User: An arginine sits midway along a helical face of my target, a HEPN domain-containing protein from Pseudonocardiaceae. How does my minibinder meet it?

Target: MPSPATAESFAEAARRHFHDAQVLRDRDRLANADHLAGFAAEGGLKAILENYLGVRIEGSSFRKHLPRRWEEMAMAPVFRSLTGSTFHHFLTGTNPFQRWEVGERYSDGCHIDAERTDAHLAAAQRILSLHEDAQITGALP

Starting binder: SERERRAAIRKAINDALRSTRQEIRAVKKNGDLSEEEAAAQIAELVSELVGLHGEYDKAIPDENQ

This is the structural model for those sequences.
Amino acid sequence: MPSPATAESFAEAARRHFHDAQVLRDRDRLANADHLAGFAAEGGLKAILENYLGVRIEGSSFRKHLPRRWEEMAMAPVFRSLTGSTFHHFLTGTNPFQRWEVGERYSDGCHIDAERTDAHLAAAQRILSLHEDAQITGALP
Amino acid sequence: SERERRAAIRKAINDALRSTRQEIRAVKKNGDLSEEEAAAQIAELVSELVGLHGEYDKAIPDENQ
């Protein structure tokens, strides 16, 4: 039996990453708080796509790191039915993760300040909130 | 400071979102409500969620500094 690929849960991973990012932020550990906020956002977006938009992440272009490809993702046809929704408005606005990249996990982190970290945390929180709203109501708001 | 003010606003909105979600869960579990009554209450609460998200957008810091 292969390793538990079935343990992959974008929603659970996103919530864990966000929680840990907040813990680190409370201790002024900005670089890792900032980086985990990006992973939380990515996991939350993938959870929305998979659970509410019928997307199979494996084998799709959405398997890629979504914060880096925000604008490309926002133009995907799967979102056209959501025009006018709160989620679609958020998605088609300014990319809140323009300066976030997965490769920064190897950087010394000196460029990462509190304002950037708080902005990334706020955007990640927004994505997780929208996913939770959908869990409660059955539809993305 | 401005950063602290925006953070306090975001926290208040997140707390309100959480409370509104709890109300929706309570409506769904209320056996005294007809399906029509529950749907009407949930629609009002969903409208509140949408409004809270609009307010949250105003409190997100500009990351382009």
């Amino acid at each position: 039996m292969p390793s538990p690929a079935t343990a992959e849960s974008f929603a659970e991973a996103a919530r864990r990453h966000f929680h840990d990012a907040q813990v680190l932020r409370d201790r002024d550990r900005l670089a890792n708080a900032d980086h985990l906020a990006g992973f939380a956002a990515e996991g939350g977006l993938k959870a929305i796509l998979e659970n509410y938009l019928g997307v199979r992440i494996e084998g799709s272009s959405f398997r890629k790191h979504l914060p880096r490809r925000w604008e490309e993702m926002a133009m995907a046809p799967v979102f056209r039915s959501l025009t006018g929704s709160t989620f679609h408005h958020f998605l088609t606005g300014t990319n809140p993760f323009q300066r976030w990249e997965v490769g920064e996990r190897y950087s010394d982190g000196c460029h990462i300040d509190a304002e950037r970290t708080d902005a990334h945390l706020a955007a990640a929180q927004r994505i997780l909130s929208l996913h939770e709203d959908a869990q409660i109501t059955g539809a993305l708001p | 400071s401005e950063r602290e003010r925006r953070a306090a606003i975001r926290k208040a909105i997140n707390d309100a979102l959480r409370s509104t979600r709890q109300e929706i869960r309570a409506v769904k579990k209320n056996g005294d409500l007809s399906e029509e009554e529950a749907a009407a209450q949930i629609a009002e609460l969903v409208s509140e969620l949408v409004g809270l998200h609009g307010e949250y957008d105003k409190a997100i810091p500009d990351e382009n500094q």

Model: That arginine, target R126, meets H53, Y56 and D57 of the binder's second helix. The first helix reaches target E132, D133 and I136, and a loop forms the binder's tail. All structures and binding effects here are computed predictions, not measurements. Changes always refer to the binder, and their contact partners to the target.

User: What about R10K, R21M and D62N? R10 rests on A122, R21 hydrogen-bonds to S129 and salt-bridges E132 and D133, and D62 grazes E115.

Model: This variant ranks far lower than the start, with no reliable placement. Methionine cannot form R21's salt bridges, a plausible contributor.

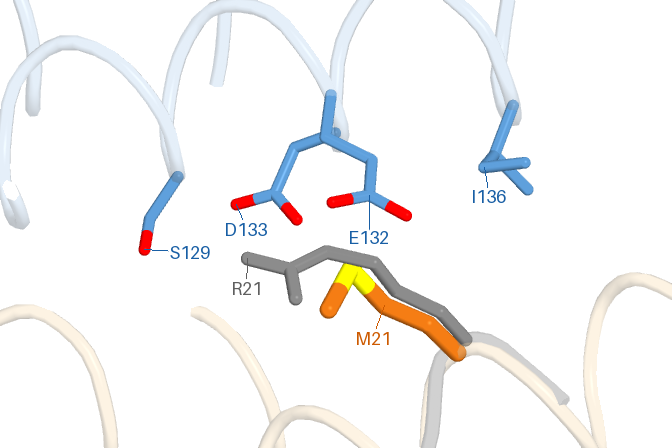
R21M overlaid on the earlier pose, old side chain gray and new orange, with target S129, E132 and D133 in blue. In every panel, a dashed line is a polar contact in that particular model; some don't hold up in repeat predictions, and the text doesn't count them.

User: And R10Y with K28E? R10 touches A122, and K28 hydrogen-bonds to I136's backbone.

Model: It is expected to be a weaker binder. Its position is uncertain; tyrosine's bulk or the loss of lysine's hydrogen-bond donor could be responsible.

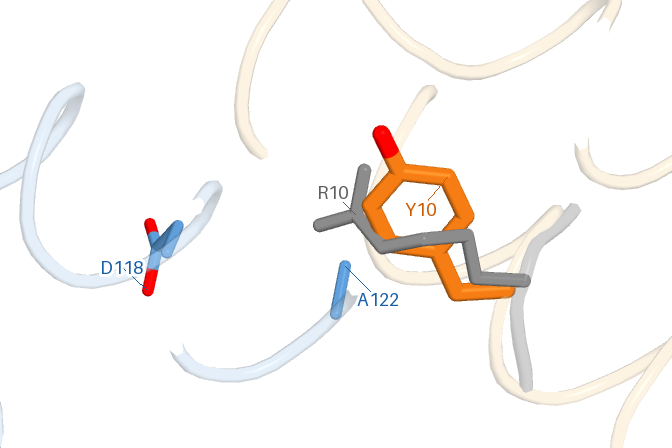
R10Y beside target D118 and A122.

User: Next, I13V and H53R. I13 has no steady partner; H53 nestles against T86, S129 and L130, hydrogen-bonding to R126 and D133.

Model: The pair is predicted to be very damaging, leaving no dependable pose. A long, positive arginine may fit poorly beside target R126.

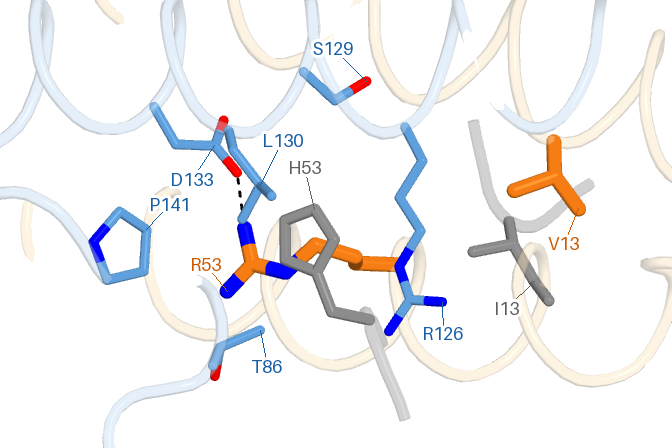
H53R and I13V, with target T86, R126 and D133.

User: How about R3E, P61L and D62N? R3 salt-bridges D118 near the target's R25, P61 touches A119, and D62 grazes E115.

Model: They are predicted to be tolerated, without gain, so the start stays. The pose shifts: E3 approaches the like-charged E115, L61 meets F90, and N62 has no steady contact. Gains and losses may cancel.

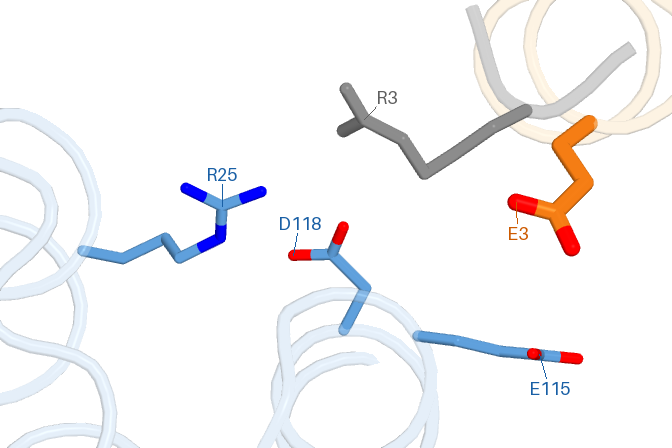
R3E near target R25, E115 and D118.

User: What of L17V, R21K and L49I? L17 brushes S129, R21 bridges E132 and D133, and L49 leans on D133.

Model: A much weaker binder is expected, with no clear placement. Lysine keeps the charge but lacks arginine's forked hydrogen-bonding group, which may matter, though the leucine changes could too.

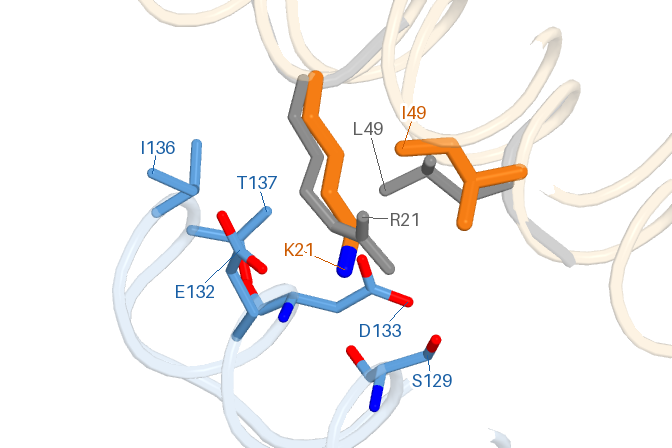
R21K and L49I overlaid on the earlier pose, near target E132, D133 and I136.

User: And A16R with S19V, at first-helix positions without steady contacts?

Model: The ranking is essentially unchanged, and neither is kept. Neither new side chain engages the target, which probably explains it.

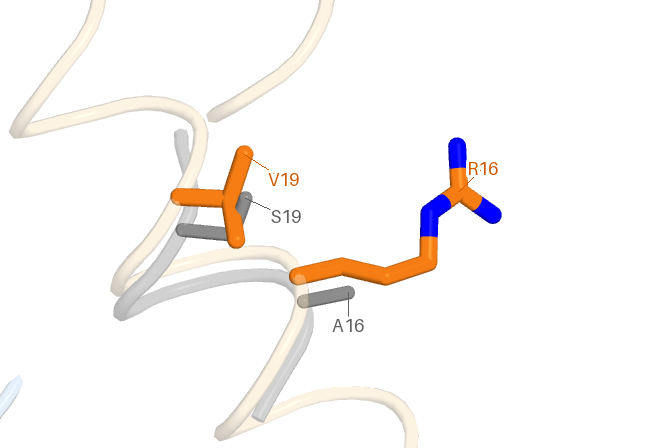
A16R and S19V, with no target residue close enough to draw.

User: What about I13V, E23Q and K29A, also without steady partners?

Model: These are predicted to be tolerated, but add no contacts and are not carried forward. That points to H53R as the likely problem when it accompanied I13V.

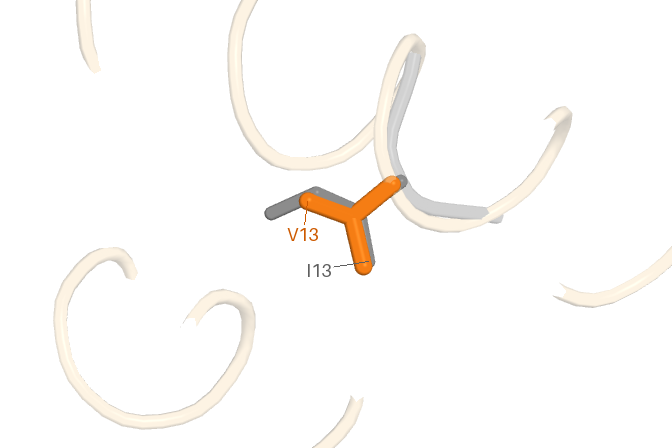
I13V, with no target residue in range.

User: Now D15A, H53E and I60L. D15 lacks a partner, H53 bonds to R126 and D133, and I60, in the tail, touches A122.

Model: This variant ranks higher and becomes the running best. E53 salt-bridges R126 and hydrogen-bonds to S129, L60 reaches F90 as well as A122, and A15 stays free. Charge pairing and extra nonpolar contact may outweigh E53's closeness to the negative D133, though no change is isolated.

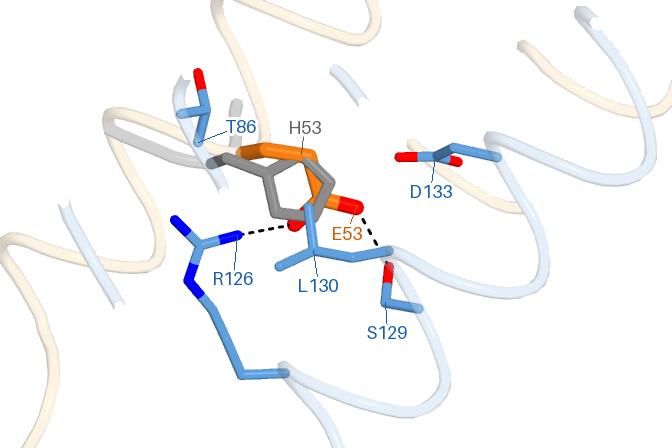
H53E among target R126, S129 and D133.

User: From there, S47A and E53I? S47 has no steady contact, while E53 holds R126 and S129.

Model: They are predicted to be severely damaging, and no trustworthy pose emerges. Isoleucine can make neither polar side-chain interaction, the likeliest cause.

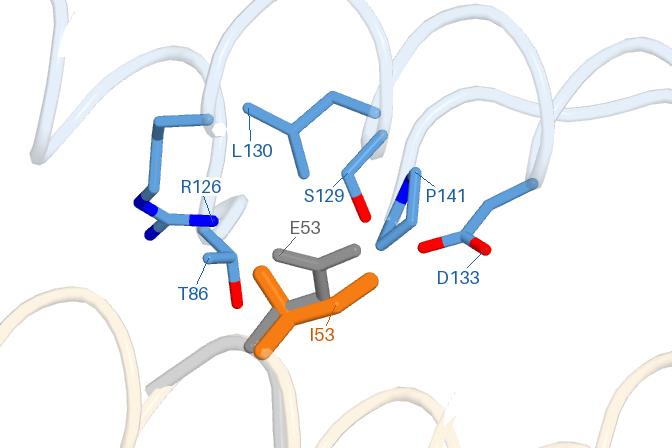
E53I overlaid on the earlier pose, by target R126, S129 and L130.

User: What if R21Y and E53S replace the residues bridging to E132 and D133, and to R126?

Model: The variant ranks far lower and cannot be placed reliably. Both new side chains are neutral, so lost salt bridges on either helix could explain it.

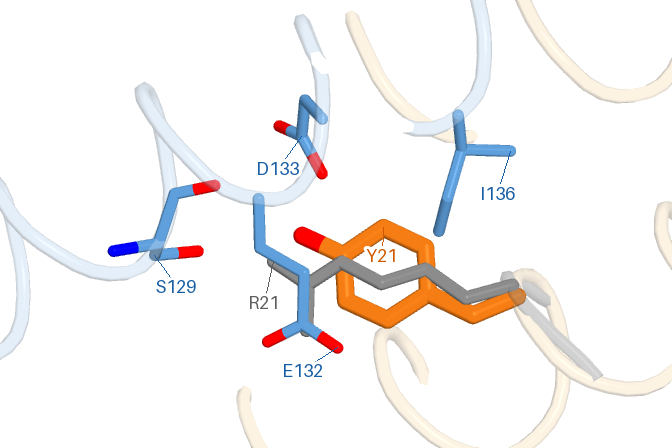
R21Y overlaid on the earlier pose, facing target E132 and D133.

User: And E53S with L60T? E53 pairs with R126, and L60 lies against F90 and A122.

Model: This is expected to be a much weaker binder, its pose unresolved. Serine lacks glutamate's reach and charge, and threonine offers less nonpolar surface; both may contribute.

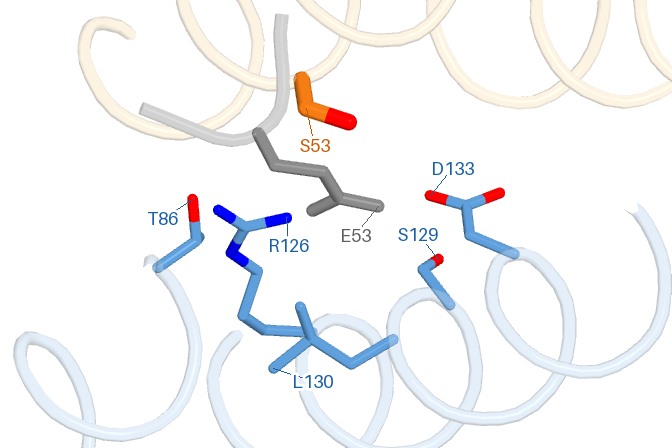
E53S near target R126 and S129.

User: How about R21E and V50S? R21 engages E132 and D133, and V50, on the second helix, touches P141.

Model: The prediction is heavily damaging, with no settled placement. Glutamate would probably repel the two target acids, and serine may give up the proline contact.

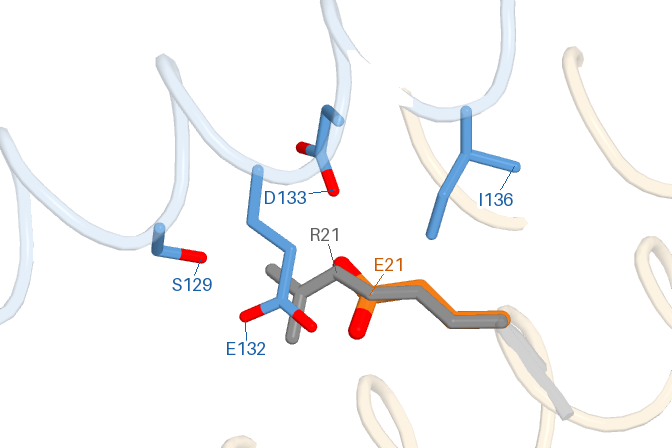
R21E overlaid on the earlier pose, beside target E132 and D133.

User: What of R18Q and E53H? R18 has no steady partner; E53 bonds to R126 and S129.

Model: It ranks lower. Q18 brushes E132, while H53 regains T86 and a hydrogen bond to D133 but makes no salt bridge to R126. That suggests glutamate contributed to the earlier gain.

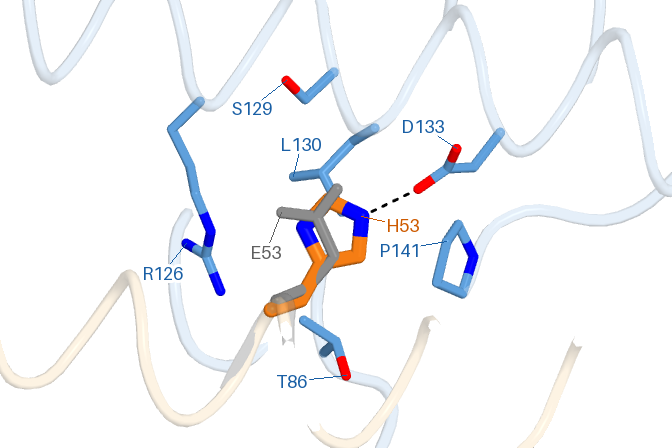
E53H among target T86, R126 and D133.

User: Next, A16S and E63Y. A16 lacks contacts, and E63, in the tail, rests on A119.

Model: This is expected to be a much stronger binder, and becomes the running best. Y63 lies against T94, P96 and A119 and hydrogen-bonds to the backbones of A119 and A123, while binder N64 gains a bond to T94. S16 contacts nothing steadily, so tyrosine's broad ring and hydroxyl probably help by anchoring the tail, although it is not tested alone.

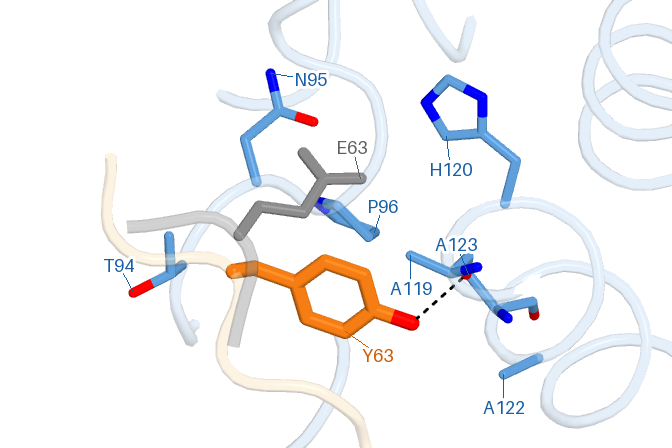
E63Y beside target T94, P96, A119 and A123.

User: And R21L with Y63G? R21 bonds to S129, E132 and D133; Y63 covers T94, P96 and A119.

Model: The variant ranks far lower, without a credible pose. Leucine has no charge and glycine no side chain, so both ends of the interface may loosen.

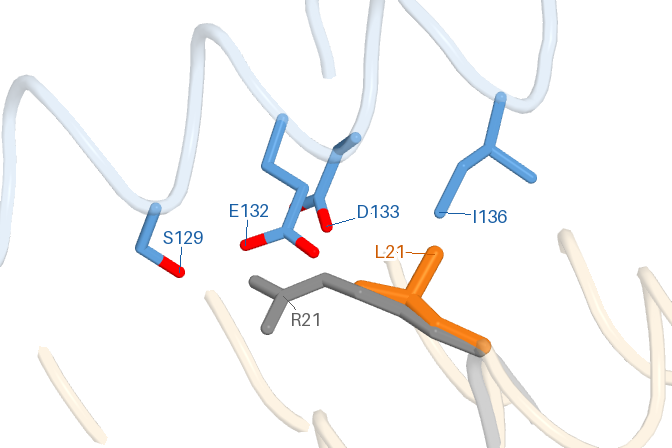
R21L overlaid on the earlier pose, near target S129, E132 and D133.

User: What about R3A and R25P? R3 touches E115, and binder R25 salt-bridges E132 and rests on I136.

Model: Together they are predicted to be very damaging, leaving the placement uncertain. Proline removes a salt bridge and may distort the first helix; R3A's share is unknown.

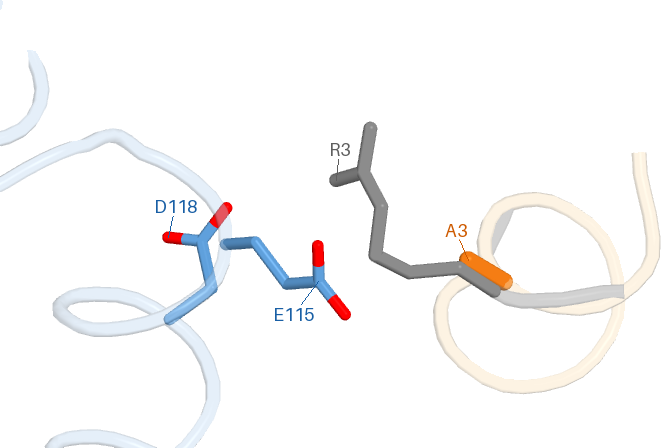
R3A overlaid on the earlier pose, by target E115 and D118.

User: And T20V with E35K, one on each helix, neither with a steady contact?

Model: This variant ranks higher and is the new running best. Neither new residue engages the target. Elsewhere, binder V50 and Y56 regain contacts while E53 loses some. The contacts do not clearly explain the gain.

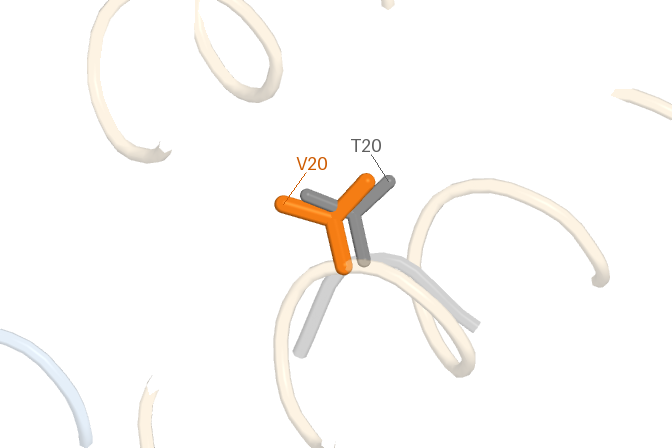
T20V, with no target residue near enough to show.

User: How about L17N, R25N and N64H? L17 brushes S129, binder R25 holds E132 and I136, and N64 bonds to T94.

Model: A far weaker binder is expected, with no reliable pose. Losing a salt bridge to E132 may hurt, as may putting two asparagines, poor helix formers, into the first helix.

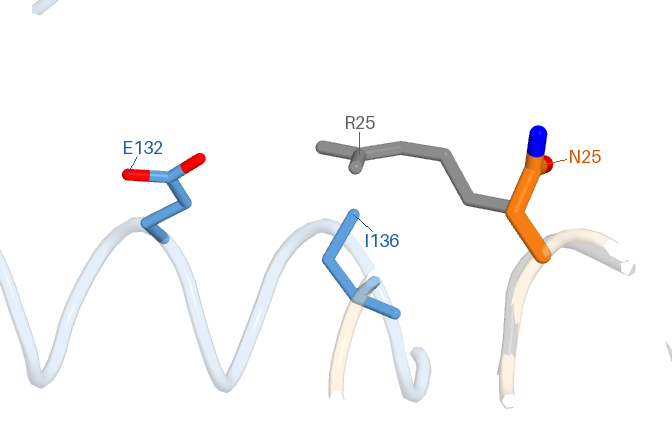
R25N overlaid on the earlier pose, next to target E132 and I136.

User: What of E53H and Y56E? E53 bonds to R126 and S129; Y56 lies along Q125 and R126 and hydrogen-bonds to A122's backbone.

Model: It ranks far lower. H53 touches T86, L130 and P141 and bonds to D133, while E56 salt-bridges R126. Moving the acid apparently cannot make up for losing both E53 and the aromatic ring.

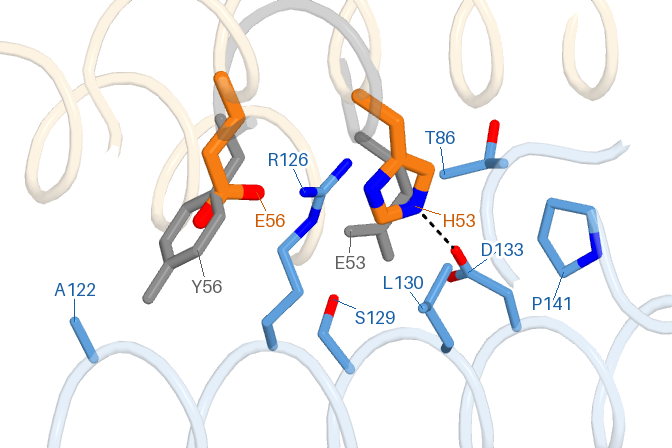
E53H and Y56E, with target A122, R126 and D133.

User: Which design is best overall?

Model: The one carrying D15A, A16S, T20V, E35K, H53E, I60L and E63Y, which ranks far higher than the start and has a confidently predicted interface.

Its sequence: SERERRAAIRKAINASLRSVRQEIRAVKKNGDLSKEEAAAQIAELVSELVGLEGEYDKALPDYNQ

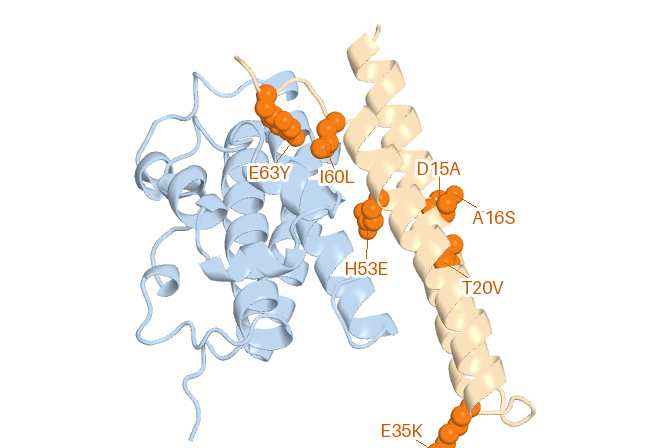
The final complex, target pale blue and binder pale orange, with side chains that differ from the start as orange spheres.

User: So what does this target want?

Model: The predictions favor matched charges along the helices: arginines at binder positions 21 and 25 facing target E132, with R21 also reaching D133, and glutamate at 53 facing R126, flanked by Y56 and D57. In the tail, they favor leucine at 60 against F90 and A122, and tyrosine at 63 against T94, P96 and A119. Positions away from the interface, such as 13, 16 and 19, appear more permissive.

They disfavor replacing R21, even with lysine, putting neutral or positive residues at 53, trading away the rings at 56 and 63, and placing proline within the first helix. Since the changes came in groups, each single-position preference remains an inference.